Designing a nanobody against a TonB family protein

The target is a TonB family protein from Sedimenticola selenatireducens, possibly a single domain of it, and the binder is a nanobody.

Target sequence: MRNLYVTQLLKHIEQFKNYPLPARKRNIEGQVKVSFSLSASGILSGLQVTGGHALLNKATQRALERALPLPPSQVPVEWPIQVSFYLKYSLSM

Starting nanobody: QVQLVESGGGLVQPGRSLRLSCAASGYTISGRYNAWYRQAPGKQRELVASININGNTAYADSVKGRFTISRDNGKNTVYLQMNSLKPEDTAVYYCNVGLNEYWGQGTQVTVSS

This is the structural model for those sequences.
Amino acid sequence: MRNLYVTQLLKHIEQFKNYPLPARKRNIEGQVKVSFSLSASGILSGLQVTGGHALLNKATQRALERALPLPPSQVPVEWPIQVSFYLKYSLSM
Amino acid sequence: QVQLVESGGGLVQPGRSLRLSCAASGYTISGRYNAWYRQAPGKQRELVASININGNTAYADSVKGRFTISRDNGKNTVYLQMNSLKPEDTAVYYCNVGLNEYWGQGTQVTVSS
Repeated sequence: MRNLYVTQLLKHIEQFKNYPLPARKRNIEGQVKVSFSLSASGILSGLQVTGGHALLNKATQRALERALPLPPSQVPVEWPIQVSFYLKYSLSM
Repeated sequence: QVQLVESGGGLVQPGRSLRLSCAASGYTISGRYNAWYRQAPGKQRELVASININGNTAYADSVKGRFTISRDNGKNTVYLQMNSLKPEDTAVYYCNVGLNEYWGQGTQVTVSS
């Protein structure tokens, strides 16, 4: 069962995702795995951004940078929390 | 070689102001995430303020309205203006660039009644 807070974090981070133009022009699609440990003070450690094409991995890293600071939890969580999710890059049409 | 040097800390009375500076060398801070964290004795390091690549700022609730993060890309420097200081703001303040990539050595801020 995915933690409600992790779902909130994914939704938040996805707002900052941009499809890189070079990847769009080349029809490059895929998923990028993001994982990190998040402390109660908002410090990320052990960040990994992997699994996708290099252009998508880099775009995901930049999306995460734009998304910081991450929102606080609306529910009790045990800190530090391990966060893991995928960002999907799909072309419409 | 990346270096971040914090300055501007000190001992002040409650209600006073301090301005922290974080000068970067060997790295250009424009186009990257910048943040200030603090760590009080016996506590975990906590995010205080951040400024993203687009200039959007965010603050911890405990400092909102009192602290202002800014940067001067021409001087390659990030600032934290701290107004209306309280004893609970006492901590070592750290500058951070890029998702916890580079850290300064910290500058002590002590607010004593």

The target site comprises helix residues Q61, L64, E65 and R66, strand residues I43, L44 and S45, and loop residues S41, G46, L47, L68 and P69. Numbering is sequential along each chain, not an antibody scheme.

All structures and binding outcomes here are computed predictions, and none comes from an assay. Each round mutates the running best and is compared with it. At first that is the starting nanobody, which has no reliable pose on the target.

1. What happens with Y33F in the binder's CDR1 loop and L99Y in CDR3? Result: the pair is expected to hurt and is dropped. One mutation removes a hydroxyl and the other adds an aromatic ring, but neither version has a reliable pose, so contacts cannot explain the decline.

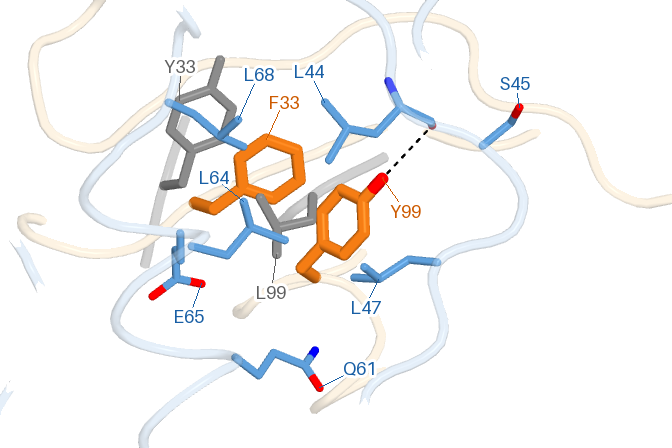
Y33F and L99Y near target L47, L64, E65 and L68, with old side chains gray, new ones orange and target residues blue. Dashes in these pictures mark polar contacts in a single prediction; a bond that most other predictions lack is treated as absent in the text.

2. How do R32D in CDR1 and I53L in CDR2 fare? Result: the predicted effect is negative. The pair reverses a charge and reshapes a hydrophobic side chain. With the placement still uncertain, neither change can be singled out, and the start remains the running best.

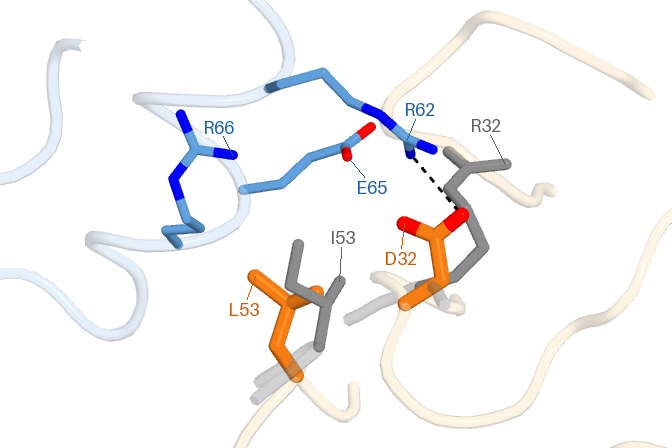
R32D and I53L with target R62, E65 and R66.

3. What does R32I do in CDR1? Result: it scores below the start and is discarded. As in round 2, arginine is lost, which hints that its length or positive charge is useful, though there is no trustworthy pose to confirm this.

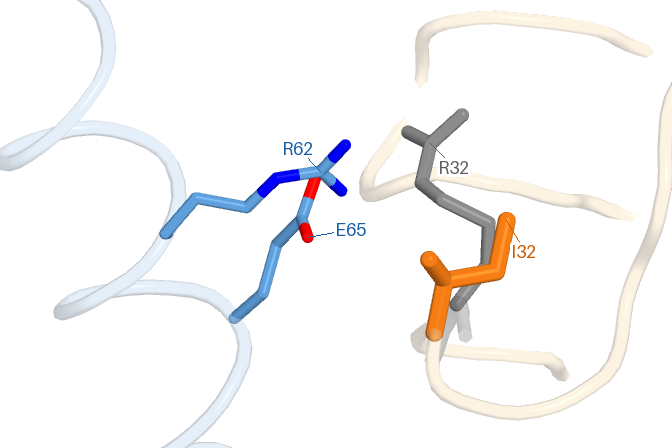
R32I beside target R62 and E65.

4. What about S50D and I53L, both in CDR2? Result: the predicted effect is about neutral, and neither is kept. Adding an acid and moving a side-chain branch leave the nanobody without a settled position.

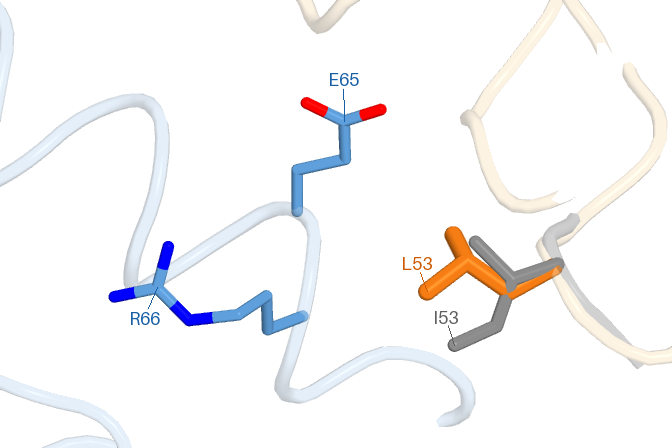
I53L near target E65 and R66, with the old binder laid onto the new pose.

5. How does R32I behave alongside S50M in CDR2? Result: the pair scores level with the start, which stays in place. Methionine may offset the cost of R32I seen in round 3, but the pose is too uncertain to show how.

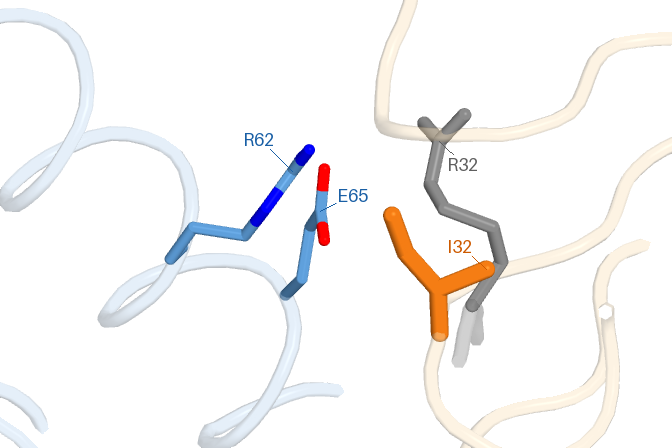
R32I with target R62 and E65.

6. Does I53V in CDR2 make a difference? Result: the calculation is largely indifferent, and the mutation is set aside. Valine is one carbon smaller than isoleucine, and this trim produces no dependable pose.

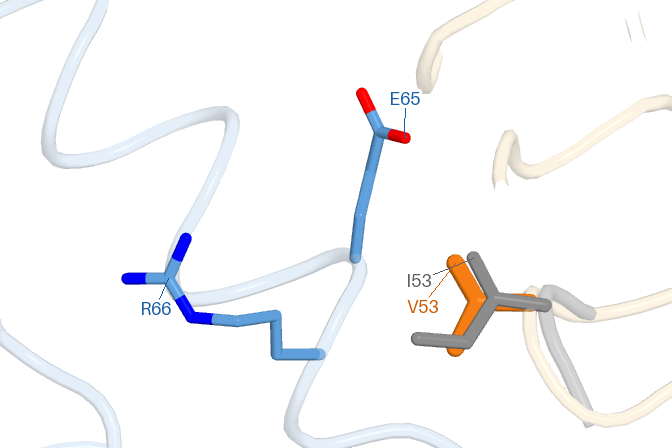
I53V near target E65 and R66, with the old binder superimposed on the new pose.

7. What comes of Y33W in CDR1 with A58I in CDR2? Result: the pair is expected neither to help nor to hurt, and is not retained. Both add hydrophobic bulk, yet the placement remains unresolved.

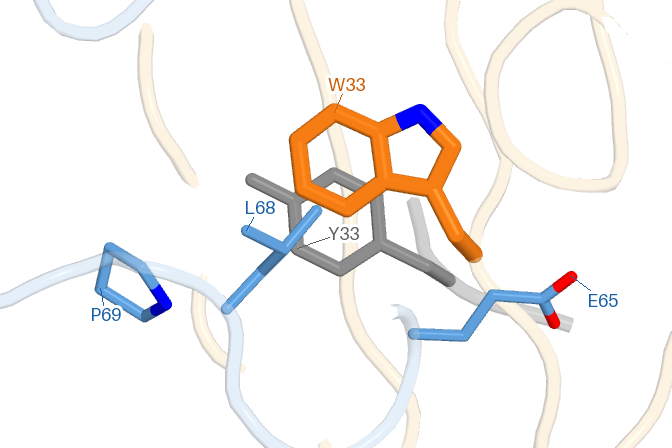
Y33W beside target E65, L68 and P69.

8. And Y33N, which swaps the CDR1 ring for a small amide? Result: it scores about the same as the start, which is retained. With no reliable interface in either version, this says little about what position 33 would need within one.

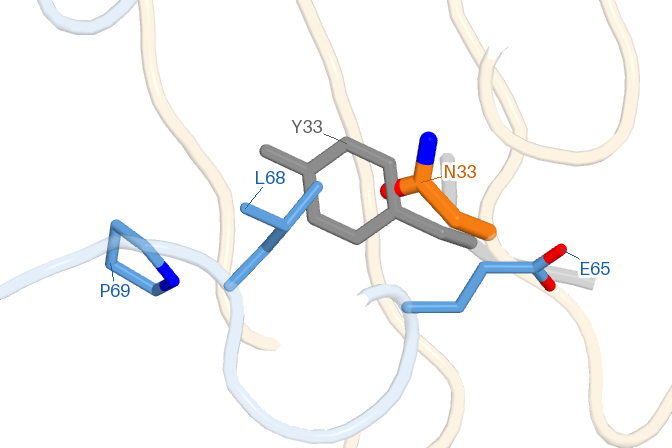
Y33N beside target E65, L68 and P69.

9. How do the CDR1 neighbors R32Q and Y33T work together? Result: they are disfavored by the calculation and dropped. A charge and a ring give way to neutral polar groups, and again no credible contacts exist to explain the outcome.

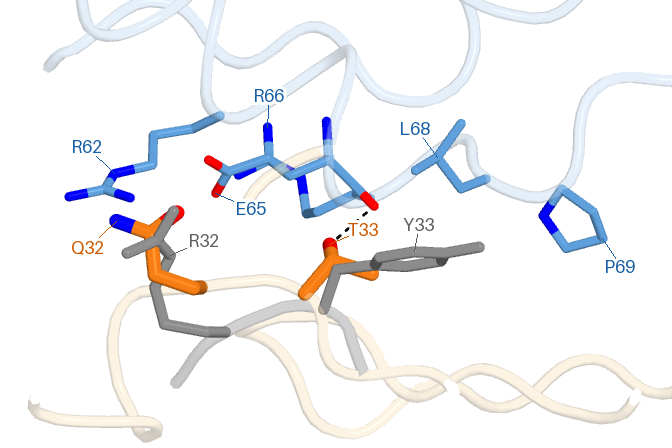
R32Q and Y33T with target R62, E65, R66, L68 and P69.

10. What does N52K do in CDR2? Result: it is expected to help and becomes the running best. The asparagine version had no reliable pose, whereas K52 now rests against target P69. Lysine carries its charge at the end of a long hydrocarbon stem, which plausibly suits the nonpolar proline ring better than a short amide does.

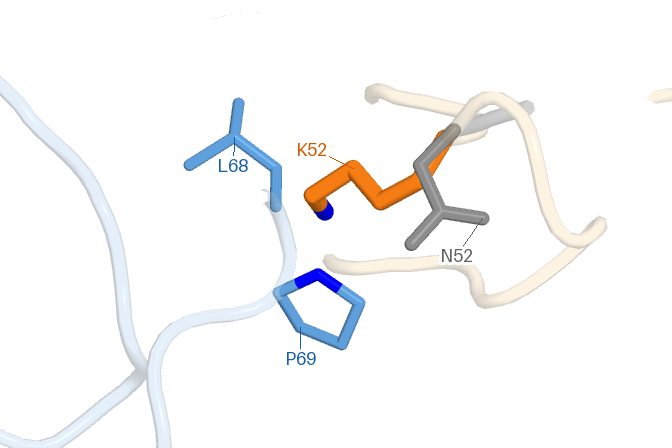
N52K near target L68 and P69, with the old binder laid onto the new pose.

11. What follows from I53V in CDR2 with E101D in CDR3? Result: the predicted effect is strongly positive, and both are carried forward. Binder V53 lies against target E65 and R66, as isoleucine did. Binder E101 had no lasting contact, while the shorter D101 grazes target L44, S45 and G46. These small differences do not explain so large a gain. I53V was neutral in round 6, but that design lacked K52 and a settled pose, so the credit cannot simply go to E101D.

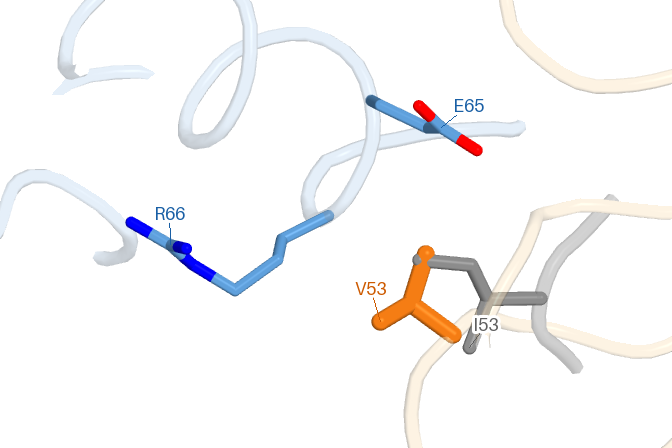
I53V against target E65 and R66.

12. How do Y27Q in CDR1 and A58F in CDR2 fare? Result: the pair scores above the running best and replaces it. Binder position 27 makes no persistent target contact before or after. At position 58, alanine made none either, but phenylalanine just reaches target P69. Aromatic rings often pair well with proline, so this may contribute, although the two mutations are not tested separately.

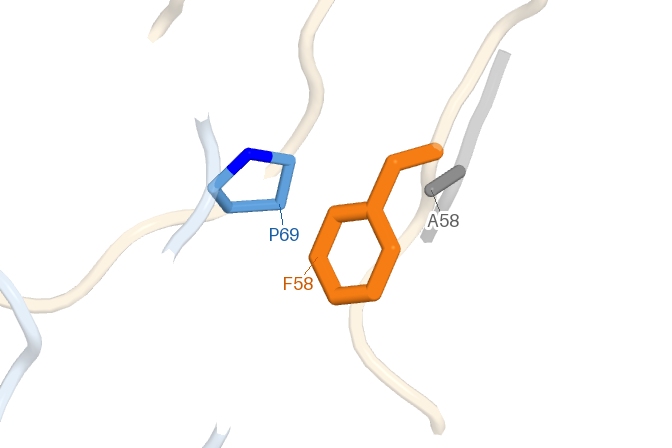
A58F near target P69.

13. What is the effect of N56G in CDR2? Result: little change is predicted, and N56 stays. Neither residue holds a contact with the target, so this side chain appears to matter little to the interface.

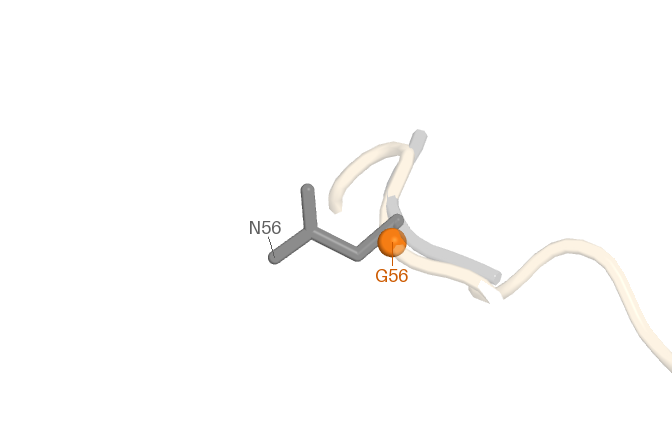
N56G, with no target residue close enough to be drawn.

14. What about N34M in CDR1 with S50G in CDR2? Result: the pair is favored by the calculation and joins the running best. Position 34 stays clear of the target in both forms. G50 gives up serine's faint touch on target P69, and the binder's own L47 also stops packing there. Contacts therefore do not explain the gain, which might instead reflect how the binder's loops are supported.

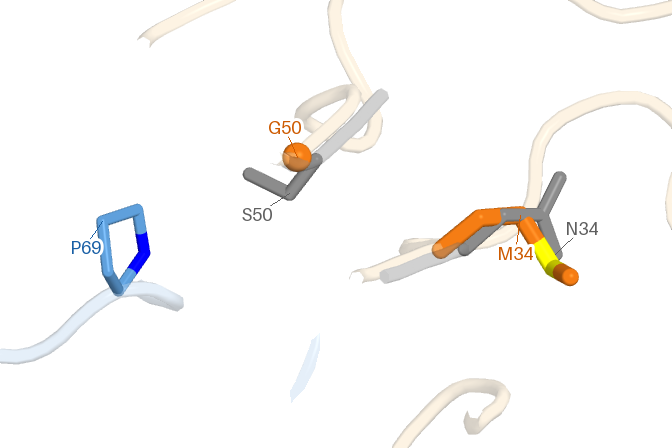
S50G and N34M, with target P69.

15. How does L99T behave in CDR3? Result: it scores about level with the running best and is not adopted. Binder L99 nestles against target L47, Q61, L64, E65 and L68. The smaller threonine keeps only L47 and L64, and binder W103 loses its contact with target I43. The predicted tolerance suggests that full coverage of this patch is not essential.

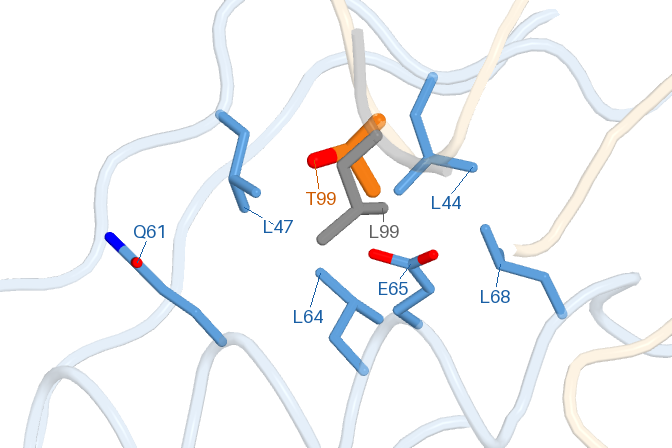
L99T among target L44, L47, Q61, L64, E65 and L68.

16. And L99I at the same position? Result: the predicted effect is again neutral, so leucine stays. Isoleucine keeps target L47, L64 and L68, trading Q61 and E65 for L44. This leucine-rich surface seems to accept either shape of aliphatic side chain.

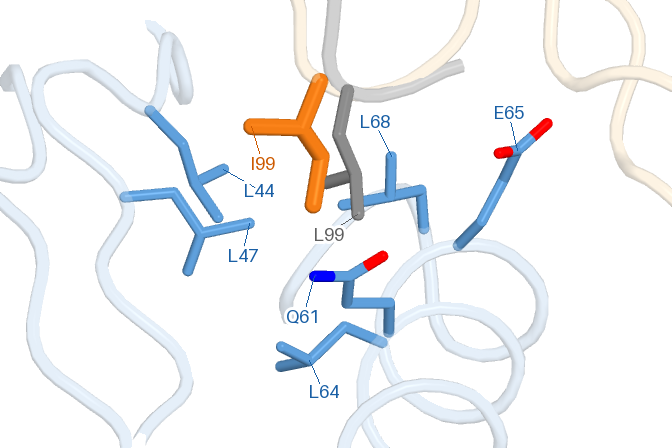
L99I among target L44, L47, Q61, L64, E65 and L68.

17. What happens with Y33M in CDR1 and V53E in CDR2? Result: the pair is expected to hurt badly and is rejected. Binder Y33 hydrogen-bonds through the backbone to target E65 and packs against E65, L68 and P69, while methionine keeps only L68. Binder V53 lay on E65 and R66, while glutamate merely brushes R66. The pose shifts: binder R32 loses its packing on E65 and lies against the like-charged target R62, K52 leaves P69 and hydrogen-bonds to the backbone of target R66, and W103 leaves target I43. Losing the broad ring and introducing an acid near E65 are both plausible causes, and this round cannot separate them.

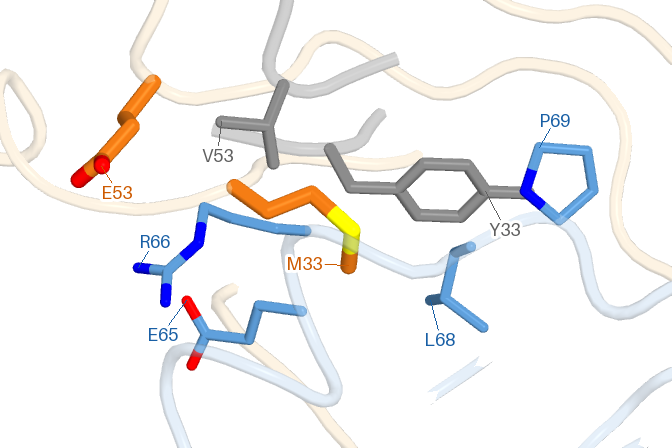
Y33M and V53E with target E65, R66, L68 and P69.

18. What comes of F58L in CDR2 with L99Y in CDR3? Result: the pair scores below the running best and is dropped. Binder F58 by now packs against target P69, and leucine does too. Y99 keeps target L47, Q61, L64 and E65 but loses L68. Threonine also lost L68 without a predicted cost, so that alone is a weak explanation. Tyrosine may be too bulky, or leucine may suit P69 less well than a ring.

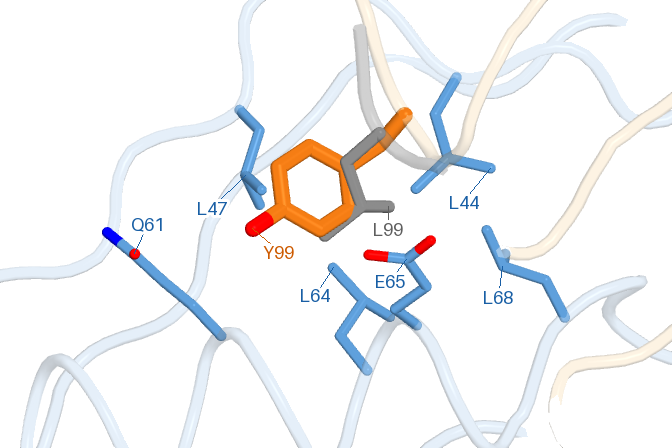
L99Y among target L44, L47, Q61, L64, E65 and L68.

The overall best is the design from round 14, carrying Y27Q, N34M, S50G, N52K, I53V, A58F and E101D. It scores far above the start, and its interface is predicted with confidence.

Final nanobody: QVQLVESGGGLVQPGRSLRLSCAASGQTISGRYMAWYRQAPGKQRELVAGIKVNGNTFYADSVKGRFTISRDNGKNTVYLQMNSLKPEDTAVYYCNVGLNDYWGQGTQVTVSS

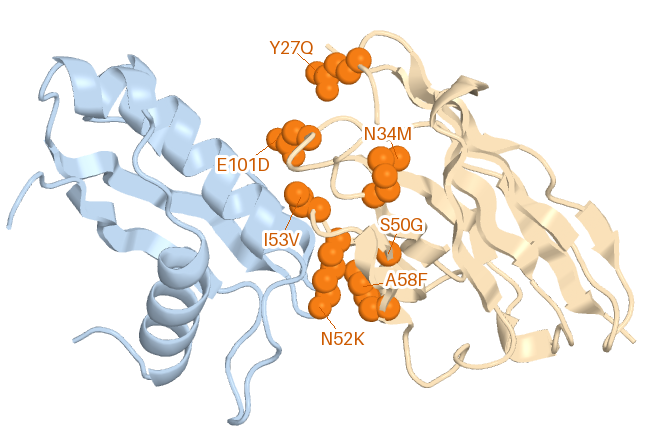
The final complex, with the target pale blue, the binder pale orange and side chains that differ from the start as orange spheres.

The predictions favor a binder that surrounds target E65 and covers the nonpolar surface nearby. Binder R32 supplies a positive charge for a salt bridge with E65, Y33 adds a backbone hydrogen bond and a ring that packs on E65, L68 and P69, and a small hydrophobic V53 lies against E65 and R66. Target P69 is also covered by the long side chain of K52 and the aromatic F58. The patch around target L47 and L64 takes a moderately sized residue at binder position 99, with leucine, isoleucine and threonine faring alike. The binder's framework completes the interface: Y37, R45 and W103 pack on target I43, and R45 makes a backbone hydrogen bond to target S41, though none of these is mutated here.

The calculations argue against removing the ring at binder position 33 while placing an acid at 53, and against tyrosine at 99 combined with leucine at 58. More tentatively, they discourage giving up R32. Most of these lessons come from paired mutations, so they apply more firmly to the combinations than to any single residue.